The target is a bacterial HTH arsR-type domain-containing protein.

Target sequence: MTTTPARSLGRMAGLFRALADETRLGILVRLRDGEQCVCDLADALDAGQSRLSFHLKTLKDAGLLRDRRQGRWVYYALDREAVAEALDALEALGGSARGFRLAAARRGD

Starting binder, the first template: QEEEEDEFDPDLLRRVYAQADYGNPLFLEFGYRFARRVLRALLDPSRPFTFRTINRILARDFAEYLARRAQ

Computed backbone of the complex, before any changes:
């Protein structure tokens, strides 16, 4: 099974965009040590809950978090298996300016 | 190693965002290296994962990108 360079590039860009935000990196720092509810994350990051929910959705859509509901509480945790799969995909892709130039040229052809 | 004494530079991420250029292969290489290093650090149980750790990764990789871009 082979992945086209253009699709692999899009996946990498999506992961970078998800990671390139101060609030989202702060979320990862907090969740690295264990599952937390949304209210505790909002307190720790001094963030409004609606803005926090947008960031959590961004990270979840990138495949870095999972959530669960227990009663009225929503909990988030690192999806460690999905994170490991994303890292494996990045390492298998490899990355250099030359390789990315070649991928972009093929897409434009 | 004095990991907790490194200053967090909140403007570093903002500068990276302002200079994002997904059409530039050098920026894509930087983005690839940053994402890979962050995910690797996130999964490494032997080390703390802190904002300083992330900032260190970002500063090194972004400085390299800027130097190469200036050529």
């Amino acid at each position: 099974m082979t992945t086209t360079p253009a699709r692999s590039l899009g996946r990498m860009a999506g992961l970078f965009r998800a990671l390139a935000d101060e609030t989202r990196l702060g979320i990862l720092v907090r969740l690295r040590d264990g599952e937390q509810c949304v209210c505790d994350l909002a307190d720790a990051l001094d963030a409004g809950q609606s803005r926090l929910s947008f960031h959590l959705k961004t990270l979840k859509d990138a495949g870095l978090l999972r959530d669960r509901r227990q009663g009225r509480w929503v909990y988030y945790a690192l999806d460690r298996e999905a994170v490991a799969e994303a890292l494996d995909a990045l390492e298998a892709l490899g990355g250099s300016a030359r390789g990315f130039r070649l991928a972009a040229a093929r897409r434009g052809d | 190693q004095e990991e907790e004494e490194d200053e967090f530079d909140p403007d570093l991420l903002r500068r990276v965002y302002a200079q994002a250029d997904y059409g530039n292969p050098l920026f894509l290489e930087f983005g690839y290296r940053f994402a890979r290093r962050v995910l690797r650090a996130l999964l490494d149980p032997s080390r703390p994962f802190t904002f300083r750790t992330i900032n260190r990764i970002l500063a090194r990789d972004f400085a390299e990108y800027l130097a190469r871009r200036a050529q």

All structures and binding changes described here are computational predictions, and none has been checked by measurement.

## Variant 1: Y22V, L26F, R36F, L42T

With Y22V, L26F, R36F and L42T together, predicted binding is greatly reduced. Binder Val22 loses the tyrosine's contacts with target Ala13, Phe16 and Arg17. Binder Thr42 gives up leucine's packing against target Arg32, Leu78 and Val83, and its backbone hydrogen bond moves from Arg32 to Arg80. Both new phenylalanines reach the target, apparently without making up for these losses, though no single substitution can be blamed.

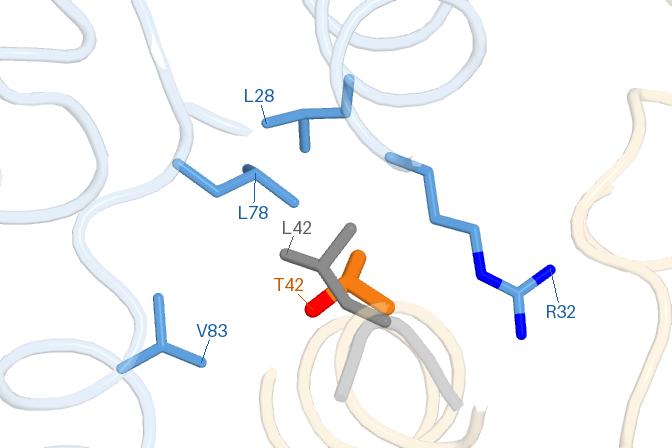
L42T beside target Leu28, Arg32, Leu78 and Val83, with the old side chain gray, the new one orange and target residues blue. These views use one predicted model apiece and draw its polar contacts as dashes; some don't hold up in repeat predictions, and the text doesn't count them.

## Variant 2: F51Y

F51Y leaves predicted binding essentially unchanged. The binder's ring, now carrying a hydroxyl, moves from target Leu25 to Gly26 and Val29. This looks like an even trade, and the starting binder remains the template.

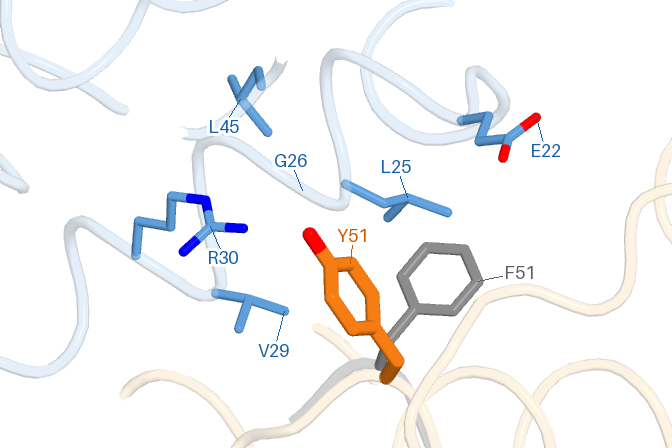
F51Y near target Leu25, Gly26 and Val29.

## Variant 3: F8I

Computed binding goes up with F8I. In the loop before the binder's first helix, phenylalanine touches only target Glu22, whereas isoleucine also reaches Leu25. That added hydrophobic contact may explain the gain, even though binder Pro25 and Glu29 lose interactions around target Ala97. This variant becomes the template.

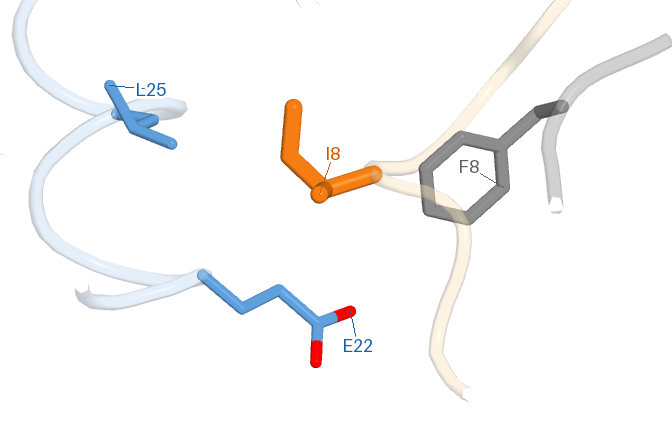
F8I with target Glu22 and Leu25, the old binder overlaid on the new pose.

## Variant 4: V38L

V38L makes little difference to predicted affinity. Either residue, on the binder's second helix, rests against target Leu19. The extra carbon fits but finds no new partner, and the template keeps valine.

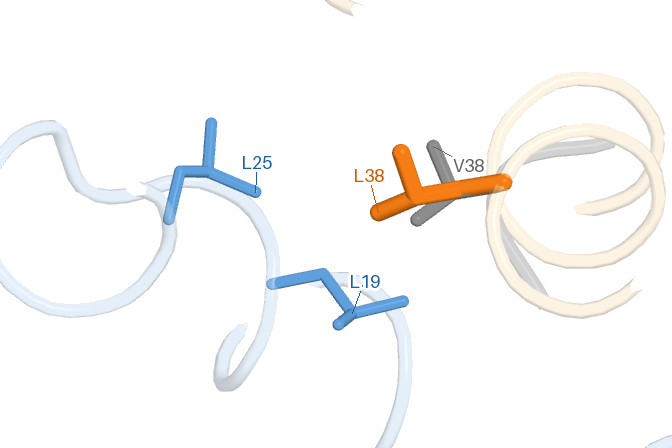
V38L next to target Leu19 and Leu25.

## Variant 5: F34G

The F34G variant is predicted to bind much more weakly. Binder Phe34, in the second helix, covers target Phe16 and Leu19, while glycine holds neither. Binder Ile8 also loses its contacts. Removing the side chain probably leaves a gap over this hydrophobic patch, and glycine may loosen the helix as well.

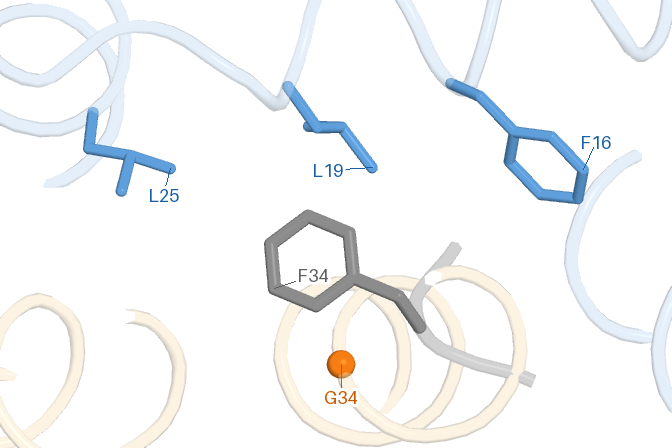
F34G facing target Phe16, Leu19 and Leu25.

## Variant 6: I54V

Computed binding holds steady with I54V. Although shorter, valine still reaches target Leu25 from the binder's third helix. A backbone hydrogen bond from binder Ala41 to target Arg32 disappears at no evident cost. The template retains Ile54.

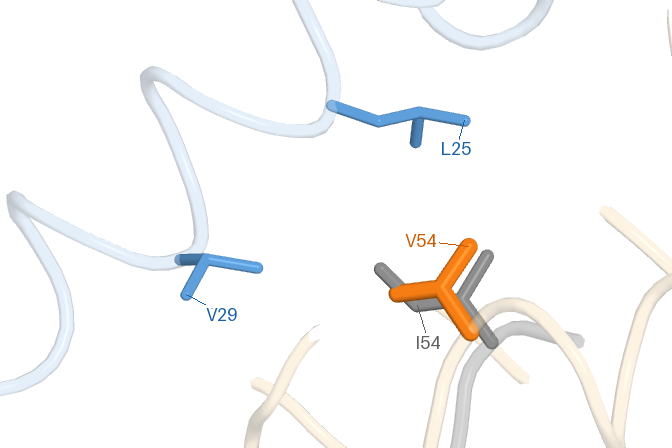
I54V beside target Leu25 and Val29.

## Variant 7: T50V

Predicted affinity falls sharply with T50V. Binder Thr50, in the loop before the third helix, only grazes target Val29, and valine makes no lasting contact. Yet the binder shifts on the target: its Ile8 and Leu13 leave target Glu22, while its second helix picks up other contacts. Nothing in the target contacts at position 50 explains that movement.

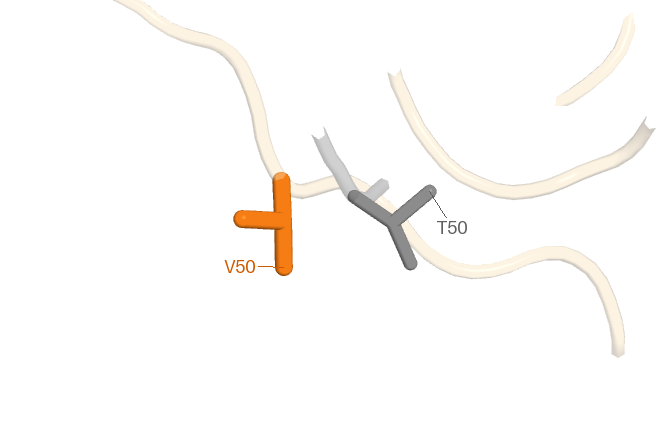
T50V, with the old binder overlaid on the new pose.

## Variant 8: T50Y

With T50Y, predicted binding is about the same as the template's. Tyrosine has no stable contact with the target, and gains elsewhere, around target Ala97, accompany losses at Leu28, Arg32 and Gly94. Threonine stays in the template but seems dispensable, so the previous result may reflect something particular to valine in this loop.

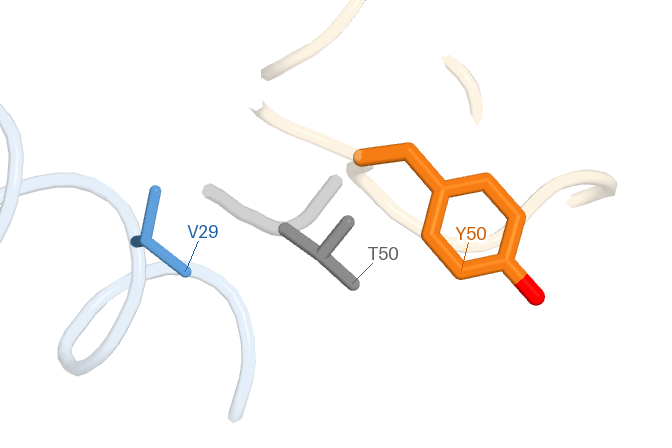
T50Y near target Val29.

## Variant 9: F27V, G31S, F34M, A41V

Combining F27V, G31S, F34M and A41V sends computed binding far down. Target Phe16 loses two aromatic partners, as binder Val27 falls out of contact and Met34 lies against target Leu19 and Ala20. Binder Ser31 does meet Phe16, and binder Val41 keeps the backbone hydrogen bond to target Arg32. Poorer coverage of Phe16 is a plausible cause, but the substitutions cannot be separated.

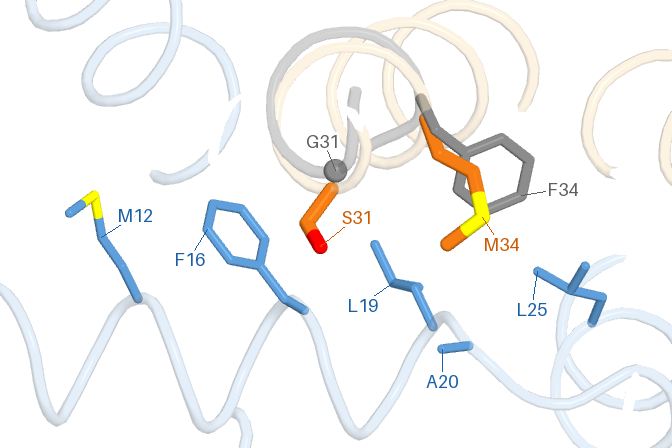
F34M and G31S around target Met12, Phe16, Leu19 and Ala20.

## Variant 10: P10A

P10A improves predicted binding. Proline, in the binder's first helix, has no lasting target contact, and alanine merely brushes target Glu22, so direct contact explains little. Farther away, binder Tyr32 gains contact with target Gly95 and a hydrogen bond to the Leu90 backbone. Replacing the rigid proline may let the binder settle differently. Ala10 joins Ile8 in the template.

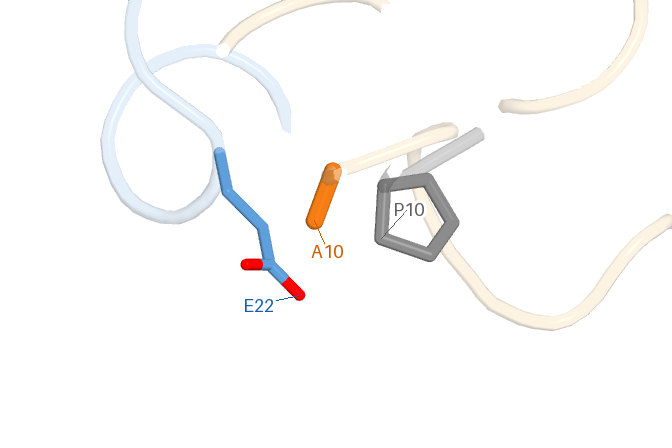
P10A beside target Glu22.

## Variant 11: Y17R, L28D, F34M, L43E

The variant carrying Y17R, L28D, F34M and L43E is predicted to bind far more weakly. Binder Asp28 loses leucine's packing with target Leu9, Met12 and Phe100, and binder Glu43 only skims target Arg80, Val83 and Ala84. Charged groups are costly to bury, which probably makes them a poor match for these largely nonpolar patches. The binder's Arg17 also loses the hydrogen bond to target Ala20, and its Met34 misses target Phe16, so several causes are possible.

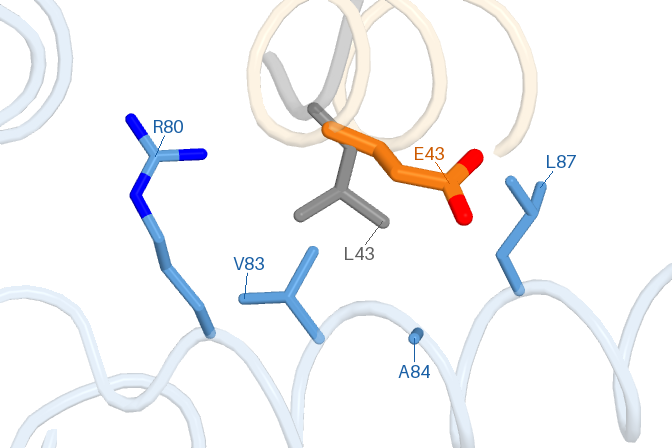
L43E among target Arg80, Val83, Ala84 and Leu87.

## Variant 12: Y22Q, A35R, L43K, F49P

Y22Q, A35R, L43K and F49P together cause a steep fall in predicted affinity. The complex cannot be modelled reliably, so only the old contacts offer clues. Binder Tyr22, Leu43 and Phe49 cover patches around target Phe16, Val83 and Val29, respectively, and all are replaced. Arginine at binder position 35 may also be too bulky and polar for the space beside target Leu19 and Leu90.

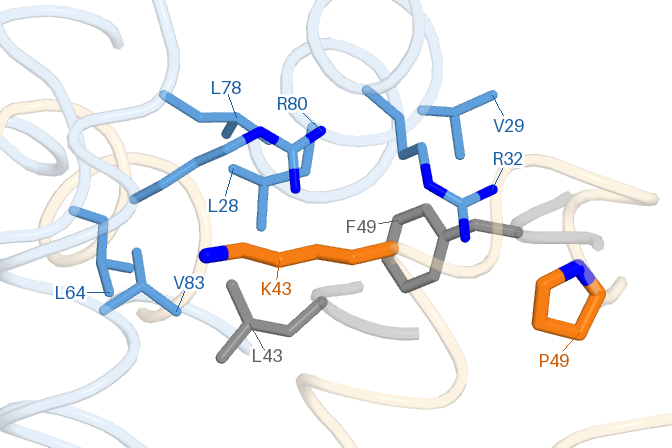
F49P and L43K overlaid on the template's pose, near target Leu28, Val29, Arg32, Arg80 and Val83.

## Variant 13: Y17N, A20E, G31A, F51Y

Predicted affinity rises with Y17N, A20E, G31A and F51Y. Binder Glu20 forms a salt bridge with target Arg17, where alanine had no steady partner. Binder Ala31 presses against target Phe16, which glycine hardly reached, and may also steady the second helix. Binder Asn17 preserves the hydrogen bond to the target's Ala20 backbone, while binder Tyr51 contacts target Gly26 and Val29, as phenylalanine already does in this template. The salt bridge and added methyl group are likely contributors, though neither is tested alone. All four substitutions enter the template.

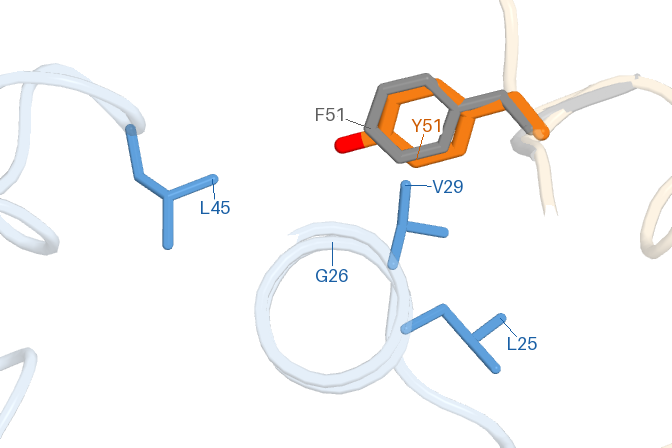
F51Y with target Leu25, Gly26, Val29 and Leu45.

## Variant 14: A10N, L13Y, N17Y, V38L

Predicted binding is strongly reduced by A10N, L13Y, N17Y and V38L. Binder Tyr13 exchanges leucine's contacts with target Asp21 and Glu22 for Leu25 and a hydrogen bond to the Leu19 backbone. The other substituted positions keep their partners, but binder Glu20 loses its salt bridge and binder Phe34 leaves target Leu19. The larger ring at position 13 may disturb the fit, although this variant does not isolate it.

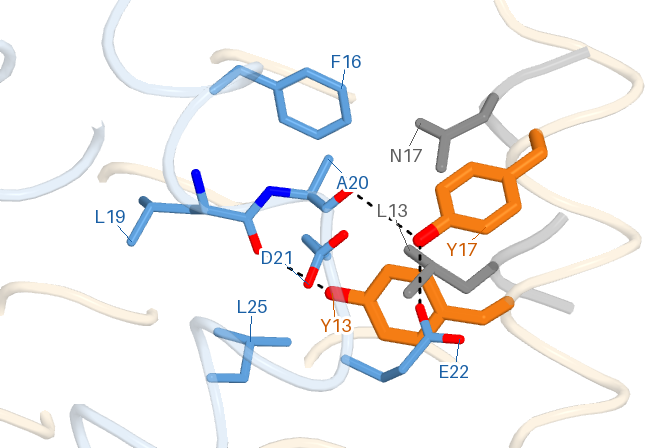
L13Y and N17Y near target Leu19, Ala20, Asp21, Glu22 and Leu25.

## Variant 15: F34L

F34L has no appreciable effect on computed binding. Leucine lets go of target Leu19 but stays against Phe16, which suggests that this template does not need an aromatic ring here. The substitution is not carried forward.

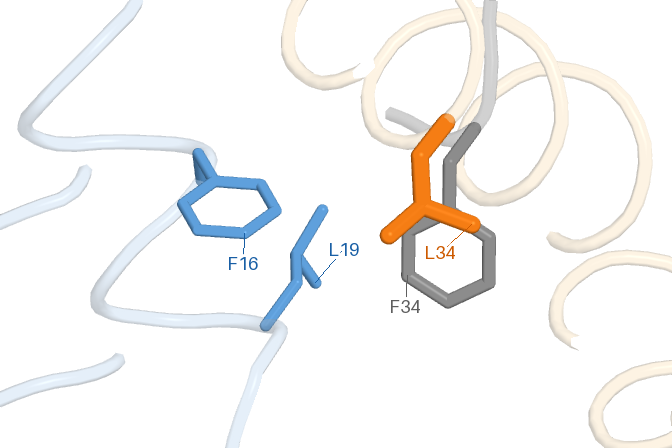
F34L facing target Phe16 and Leu19.

## Variant 16: F34N

Predicted affinity stays level with F34N, and the template keeps Phe34. Despite its polarity, asparagine contacts target Phe16, while binder Leu39 picks up target Leu19. Both tolerated replacements thus retain the Phe16 contact that glycine and methionine lose. They are also tested with binder Ala31 present, which may make position 34 more forgiving.

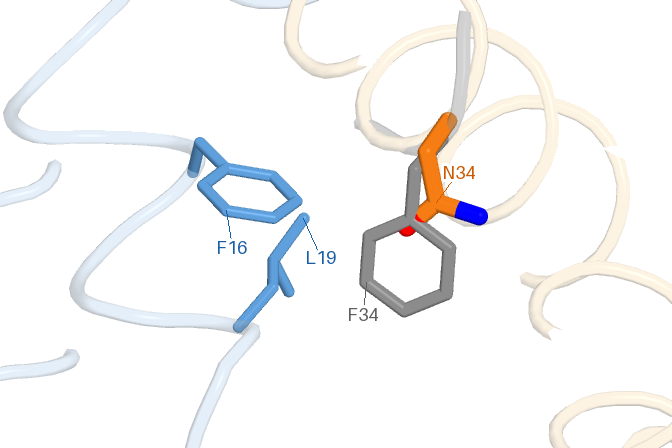
F34N facing target Phe16 and Leu19.

## Variant 17: Y32R

The Y32R variant is predicted to bind about as tightly as the template and does not replace it. Like tyrosine, arginine lies against target Met12, Leu90, Gly94 and Phe100. It trades target Gly95 for Leu93 and hydrogen-bonds to the Leu90 backbone. Its long aliphatic stem and polar tip plausibly stand in for the ring and hydroxyl.

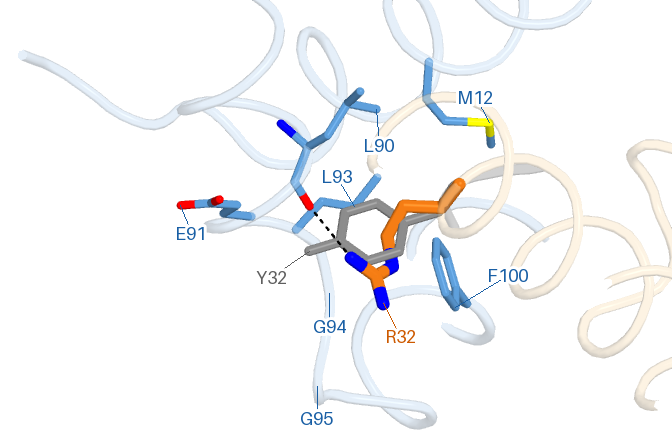
Y32R among target Met12, Leu90, Leu93, Gly94 and Phe100.

## Variant 18: Y32Q

Y32Q leaves computed binding much as it was. Glutamine keeps contact with target Met12, Gly95 and Phe100, and hydrogen-bonds to the backbones of Leu90 and Gly94. Those bonds may offset the loss of the ring's packing. Tyr32 stays in the template.

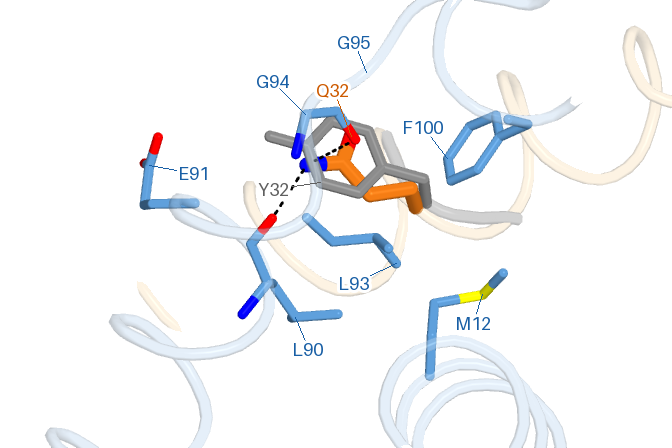
Y32Q among target Met12, Leu90, Gly94, Gly95 and Phe100.

## What the target wants from a binder

The best design is variant 13, which carries F8I, P10A, Y17N, A20E, G31A and F51Y and is predicted to bind much more tightly than the starting binder.

Its sequence: QEEEEDEIDADLLRRVNAQEDYGNPLFLEFAYRFARRVLRALLDPSRPFTYRTINRILARDFAEYLARRAQ

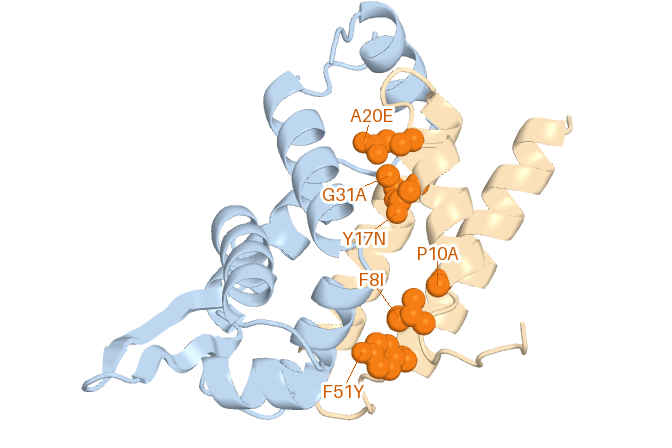
The final complex, with the target pale blue, the binder pale orange and side chains that differ from the start as orange spheres.

The predictions favor a largely hydrophobic face on the binder's second helix. Binder Phe27, Phe30, Ala31 and Phe34, joined by Tyr22 from the preceding loop, surround target Phe16. Position 34 appears to need a side chain that reaches this ring, as leucine and asparagine also do. Binder leucines 28, 39, 42 and 43 cover nonpolar surface at target Met12, Phe100, Leu78, Val83 and Leu87. Binder position 32 accepts tyrosine, arginine or glutamine, each combining reach with a polar tip.

Around this core, the models favor binder Ile8 against target Leu25, alanine at position 10, and binder Leu13 beside target Ala20 to Glu22. The best design also pairs binder Glu20 with target Arg17, binder Arg40 with target Glu91, and binder Asn17 with the target's Ala20 backbone, while target Arg32 hydrogen-bonds to the binder's backbone. Conservative changes at binder positions 38, 51 and 54 make little predicted difference.

The predictions argue against glycine at binder position 34 and valine at 50. Less certainly, because the evidence comes from combined substitutions, they also disfavor stripping several aromatic rings from around target Phe16, putting polar or charged residues in place of the interface leucines, and placing a bulky ring at binder position 13.